Client: The target is a type III secretion system chaperone from Cyanophyceae.

Target sequence: MLKDDVNAGLAAISKPDNSSKLILNESGGCTISLPFPPSIVKLSGGQLQVEIRMAKTGEFFTLLSPLAAVHGQLSREFLDALLHRQFYAEQVSSLSFAIAVVGDSDLLVAVHHWMLDAIAPEEFKRLFQKFISAVLSALPEINNMASSEISLAPIHSEQNY

Starting minibinder: MSFDADFYFNAKYFNELLYLYLRKGYSEEFEEVIRRAFEFTAREFGEEKARRAIDRTLRVMGI

A model of the two together, with the target as the first chain:
């Protein structure tokens, strides 16, 4: 799948409103902000953000969604809960976790990688929607675990600009 | 408003490291995964950012 195919997929998920058309930038990335109720997205800065990034090698693309800011060390209980979720959830194939860096901030992110040669361009919208559903299903659990996790905090919008 | 990651650790290796550390502790297997994760990440972001991504991920894990 070529960069033009990814841009066509982005166009297919763009809303026909006053928003700018979604297109990959020079670095191969694009960020999408999706409005959801604040109770669902409170740790992710008031909106669900998704970054689409085409690998520099052109071999895969990545979907990333920030879940929370990380300030220091996560507890063993939280790390075990993340591992347990991946062990039991069918979402393991569609959602994983990682640490992403934005400026000086560490973020817990939901991540999925897709090999570009394994995906037809017409599947992009379906895969994007599947990723969003997986993130939304994880957020209540993450929000609940974060209530007792000192190292997790809401993402500050000024820190992400 | 936009999220725009400067770099990130690949999720496959995050999951592998998490499993190995929580179940087996620090080990030769853990170090091998670190090395593979570094090589993969460096290809995408360069060696400096790859080293930072690994260091920050390990710090978050308490290593």
């Amino acid at each position: 799948m070529l960069k033009d195919d990814v841009n066509a997929g982005l166009a297919a998920i763009s809303k026909p409103d006053n928003s700018s058309k979604l297109i990959l930038n020079e670095s191969g990335g694009c960020t999408i902000s999706l409005p959801f109720p604040p109770s669902i997205v409170k740790l992710s800065g008031g909106q669900l953000q998704v970054e689409i990034r085409m690998a520099k090698t052109g071999e895969f693309f990545t979907l990333l969604s920030p879940l929370a800011a990380v300030h220091g060390q996560l507890s063993r209980e939280f790390l075990d809960a993340l591992l347990h979720r991946q062990f039991y959830a069918e979402q393991v194939s569609s959602l994983s976790f990682a640490i992403a860096v934005v400026g000086d901030s560490d973020l817990l992110v939901a991540v999925h990688h897709w090999m570009l040669d394994a995906i037809a361009p017409e599947e992009f919208k379906r895969l994007f929607q599947k990723f969003i559903s997986a993130v939304l299903s994880a957020l209540p659990e993450i929000n609940n675990m974060a209530s007792s996790e000192i190292s997790l905090a809401p993402i500050h919008s000024e820190q992400n600009y | 408003m936009s999220f725009d990651a400067d770099f990130y650790f690949n999720a496959k290796y995050f999951n592998e490291l998490l499993y190995l550390y929580l179940r087996k502790g620090y080990s030769e297997e853990f170090e091998e995964v670190i090395r593979r994760a570094f090589e993969f990440t460096a290809r995408e972001f360069g060696e400096e950012k790859a080293r930072r991504a690994i260091d920050r991920t390990l710090r978050v894990m308490g290593i």

Consultant: Every structure and binding outcome here is computed, not measured.

Client: The first candidate changes T to V at position 57 and V to I at position 60, in the binder's third helix. T57 grazes target I99, while V60 rests against target V70, L74 and I99. Would this disrupt binding?

Consultant: No, predicted binding improves greatly, and both changes carry forward. V57 packs against target I99, as binder F14 now does, and I60 keeps valine's contacts. Extra nonpolar surface probably suits this greasy patch, though neither change can be credited alone.

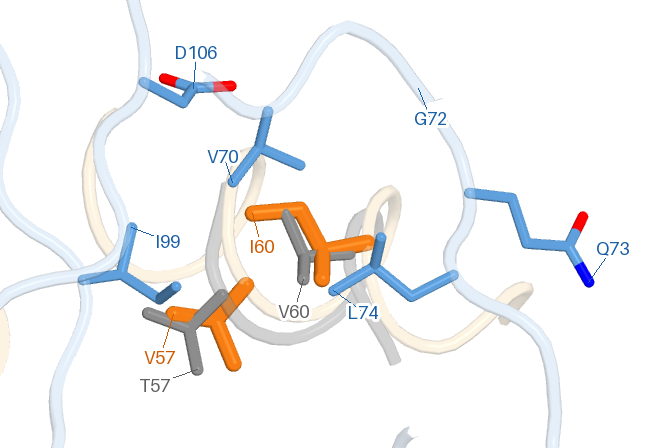
T to V at position 57 and V to I at position 60 near target V70, L74 and I99, with old side chains gray, new ones orange and target residues blue. Dashes in these pictures mark polar contacts in a single prediction; only those that persist from model to model count as bonds in the text.

Client: Take Y to M at position 21 and R to K at position 59, where the old residues only brush target R76 and Q73, respectively. Does this outperform the best design so far?

Consultant: No, predicted performance is on par, so neither is kept. Both replacements remain at the fringe, which likely explains the indifference.

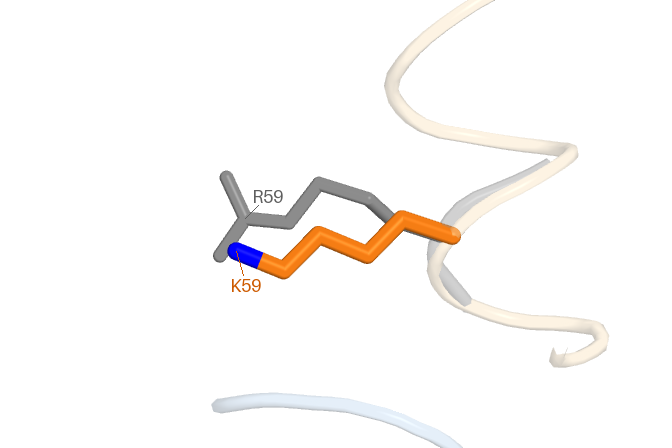
R to K at position 59, with no target residue near enough to draw.

Client: D6, in the binder's strand, pairs backbones with target V101 and hydrogen-bonds to the backbone of target G103. How does D to N at position 6 alter the interaction?

Consultant: The predicted interaction is diminished, so D6 stays. N6 makes the same bonds, so the contacts don't explain it; the lost negative charge may matter.

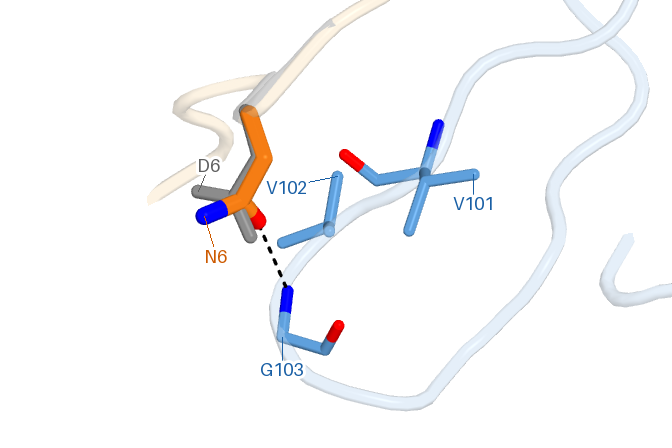
D to N at position 6, beside target V101, V102 and G103.

Client: Binder R56 lies against target V101 and forms a salt bridge with target D106, while I60 sits in the greasy patch. Would R to Y at position 56 with I to Q at position 60 hurt?

Consultant: Yes, it's predicted to hurt badly, and both are dropped. The binder shifts, Y56 offers target D106 a hydrogen bond instead of a salt bridge, and Q60 loses the packing on target V70, L74 and I99. Either loss could be responsible.

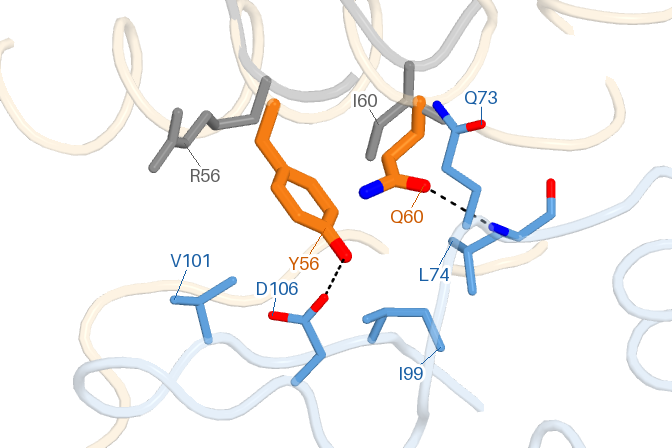
R to Y at position 56 and I to Q at position 60 near target L74, I99 and D106, with the old binder overlaid on the new pose.

Client: Binder F7 meets target V101 through both backbone and side chain, and I60 touches target V70, L74 and I99. Would F to I at position 7 with I to K at position 60 disrupt binding?

Consultant: Yes, predicted binding suffers severely, and neither stays. I7 loses the strand pairing. K60 gains a salt bridge with target D106 but gives up packing on target L74 and I99. Position 60 seems to prefer hydrocarbon, although the loosened strand could also account for this.

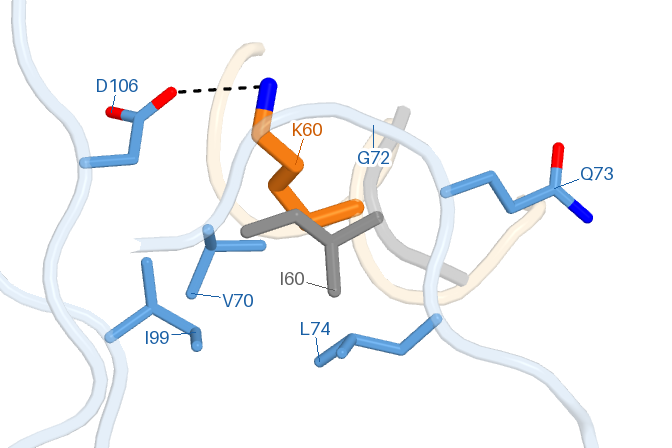
I to K at position 60, among target V70, L74, I99 and D106.

Client: Consider F to I at position 9, just past the binder's strand, and A to L at position 53, in its third helix. F9 pairs backbones with target I99, and A53 has no steady target contact. Does this beat the best design so far?

Consultant: Yes, it's predicted to bind better, and both carry forward. I9 keeps the backbone bond and adds packing on target A98 and I99, while L53 lightly touches target I99 and V101. A snugger nonpolar fit may outweigh the hydrogen bonds lost by binder Y8 and N10.

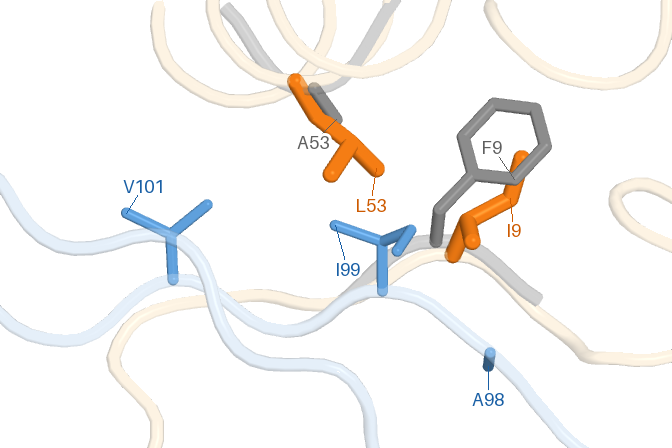
F to I at position 9 and A to L at position 53, near target A98, I99 and V101.

Client: With I9 making that packing and backbone bond, how does I to P at position 9 alter the interaction?

Consultant: The predicted interaction is sharply diminished, so I9 stays. P9 loses both the packing and the bond to target I99. Proline has no backbone NH to donate, which likely makes it a poor strand partner.

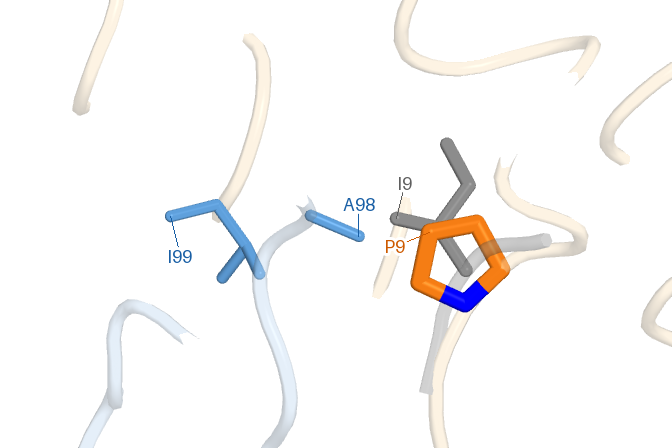
I to P at position 9, beside target A98 and I99.

Client: A11, in the binder's first helix, hydrogen-bonds through its backbone to target H113, and L53 skims target I99 and V101. Would A to L at position 11 with L to F at position 53 hurt?

Consultant: Yes, the predicted damage is large, and both are discarded. L11 reaches target L79, L82, L83, F97 and I99, but binder I9 loses its packing and F53 has no steady target contact. The added bulk probably displaces a better arrangement.

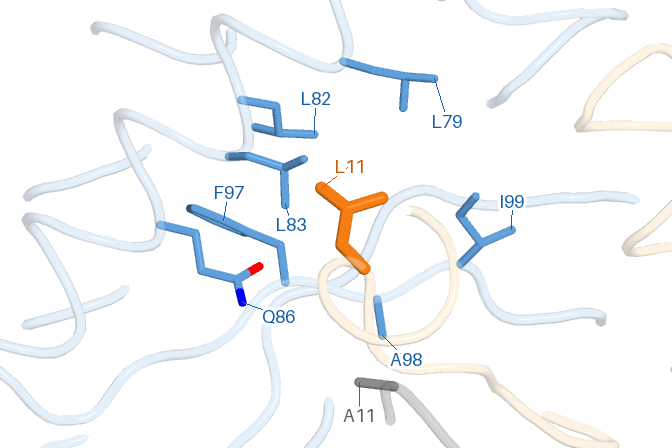
A to L at position 11 near target L79, L82, L83 and F97, with the old binder overlaid on the new pose.

Client: In the same helix, N15 touches target Q86 and L18 touches target L79. Would N to Y at position 15 with L to F at position 18 disrupt binding?

Consultant: Yes, predicted binding weakens, so neither is adopted. Both rings settle on target L83, while position 15 stops packing on target Q86 and binder L22 loses target L83. The rings may crowd each other and their neighbor.

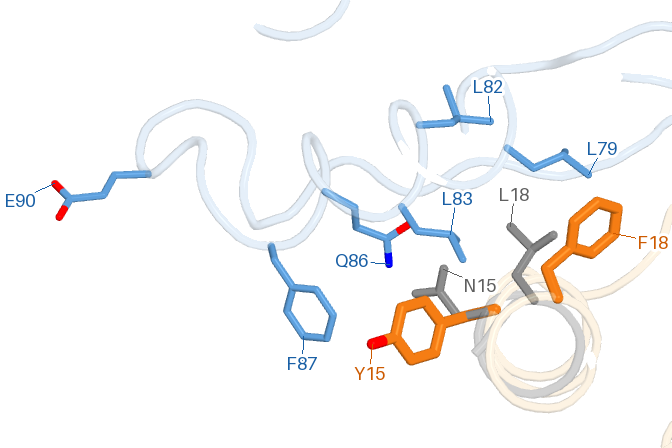
N to Y at position 15 and L to F at position 18, near target L79, L83 and Q86.

Client: Binder A11 has that backbone bond to target H113. Does A to S at position 11 outperform the best design so far?

Consultant: No, the two are predicted to be level, and A11 remains. Serine is small enough to preserve the bond and adds another to target H113, perhaps merely replacing one it would make with water.

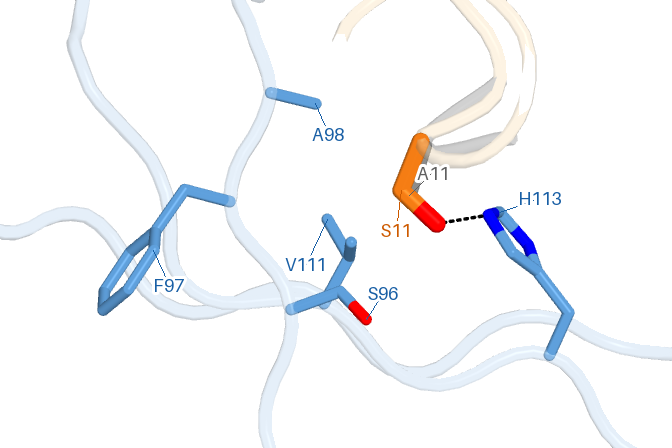
A to S at position 11, near target S96, V111 and H113.

Client: Binder Y8 lies across target R53, T62, L64 and A100, and Y19 rests on target L83 and F87. How does Y to Q at position 8 with Y to I at position 19 alter the interaction?

Consultant: It diminishes the predicted interaction, and both tyrosines stay. I19 keeps the same partners, but Q8 no longer packs on target R53 or T62. The missing ring at position 8 is the likelier cause, though it isn't isolated.

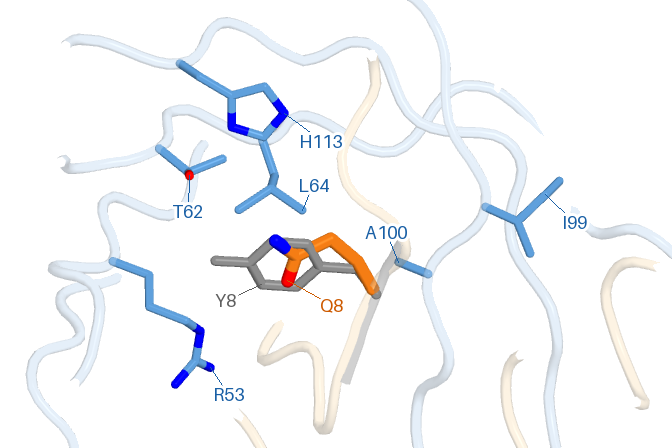
Y to Q at position 8, near target R53, T62, L64 and A100.

Client: Binder Y21 grazes target R76, while R56 bonds to target D106 and the backbone of target D104. Would Y to Q at position 21 with R to F at position 56 hurt?

Consultant: Yes, it's expected to hurt, so both are set aside. Q21 stays peripheral. F56 packs on target V70, I99 and D106 but cannot make arginine's polar bonds, and a new salt bridge from binder R52 to target D106 apparently doesn't compensate.

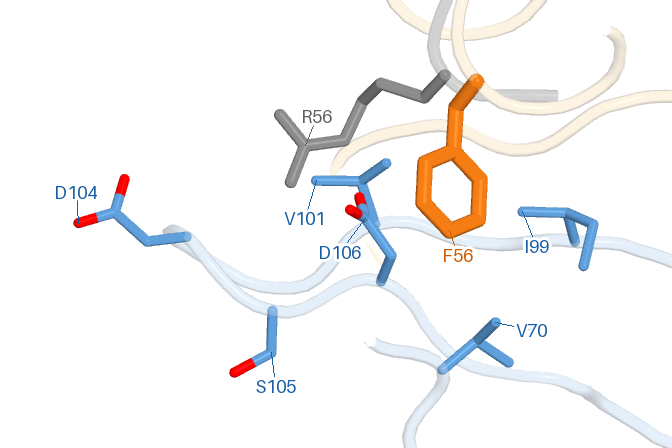
R to F at position 56, near target V70, I99, D104 and D106.

Client: Binder M1 makes only glancing contact with target Q49. Would M to Q at position 1 disrupt binding?

Consultant: No, predicted binding looks undisturbed, and M1 is retained. Q1 bonds to target Q49 through its backbone, so this terminal side chain probably matters little.

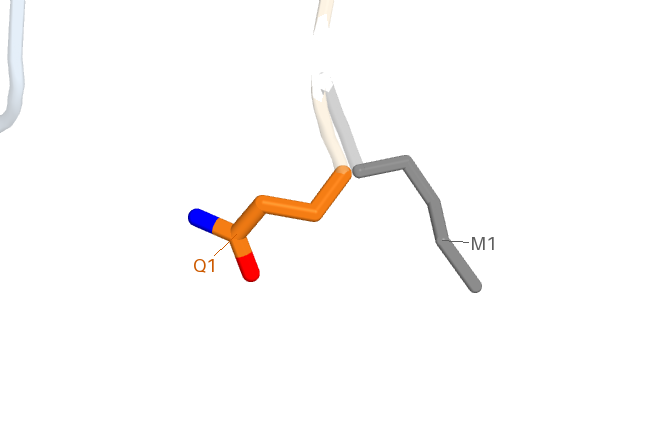
M to Q at position 1, with no target residue near enough to draw.

Client: Binder I9 packs on target A98 and I99. Does I to Y at position 9 outperform the best design so far?

Consultant: No, it's predicted to fall far short, so I9 stays. Y9 keeps the backbone bond to target I99 but lacks the packing, as the original phenylalanine did. Side-chain fit evidently matters alongside strand pairing.

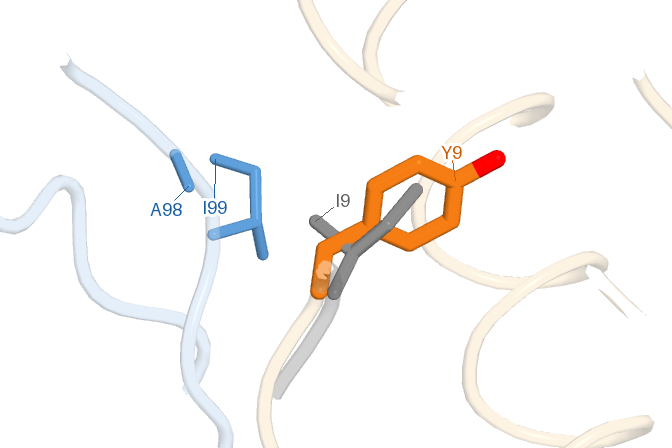
I to Y at position 9, beside target A98 and I99.

Client: With binder I9 on target A98 and I99, and L18 on target L79, how does I to L at position 9 with L to Y at position 18 alter the interaction?

Consultant: The predicted interaction is much diminished, and neither is kept. L9 also holds the backbone bond without the packing, suggesting that isoleucine's branching near the backbone matters. Y18 hydrogen-bonds to target D80, but binder L22 loses contacts with target R76, L79 and D80. Either change could be the cause.

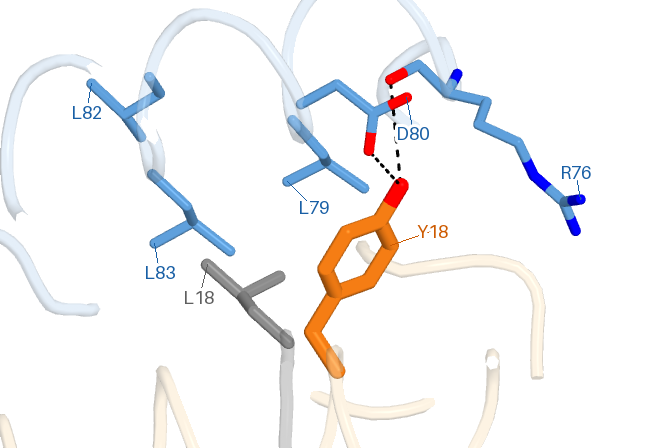
L to Y at position 18, near target R76, L79, D80 and L83.

Client: Binder N15 rests against target Q86. Would N to K at position 15 hurt?

Consultant: No, it's predicted to help, and it carries forward. K15 keeps the contact with target Q86 and reaches target E90 to form a salt bridge. Its length and positive charge likely suit this polar edge.

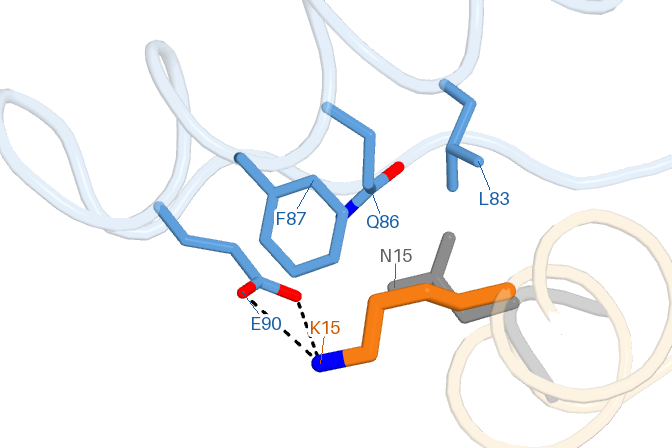
N to K at position 15, near target Q86, F87 and E90.

Client: Which design is best overall?

Consultant: That last candidate, with a confidently modelled interface and far better predicted binding than the start. It carries I9, K15, L53, V57 and I60.

Final sequence: MSFDADFYINAKYFKELLYLYLRKGYSEEFEEVIRRAFEFTAREFGEEKARRLIDRVLRIMGI

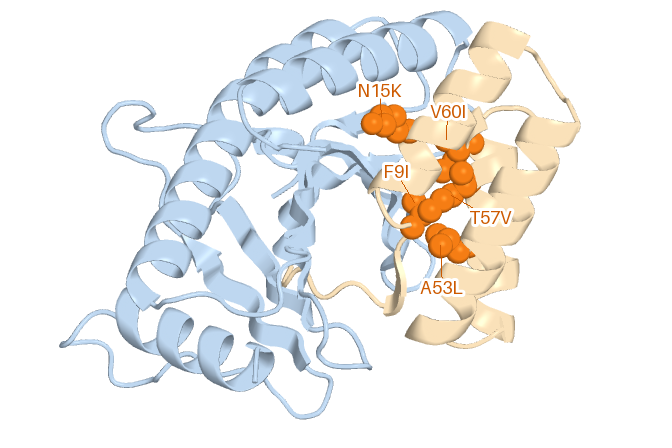
The final complex, with the target pale blue, the binder pale orange and side chains that differ from the start as orange spheres.

Client: What does this target want from a binder?

Consultant: The predictions favor backbone pairing from binder positions 6, 7 and 9 to target V101 and I99, with aspartate at 6, isoleucine at 9 and probably rings at 7 and 8. Binder F3 and F14 also pack extensively, though neither is varied here.

They favor branched nonpolar residues at binder positions 53, 57 and 60, around target I99, and leucines at 18 and 22 against the target helix carrying L79. Positive charges suit the acidic edges: binder R56 at target D106, and binder K15 at target E90. Binder positions 1, 21 and 59 look tolerant, and 11 accepts alanine or serine.

The clearest things to avoid are proline or tyrosine at binder position 9 and asparagine at 6. Paired changes also caution against polar residues at 60, bulk at 11, and rings at 18, 53 or 56. New contacts bring no predicted gain when they cost the packing already in place.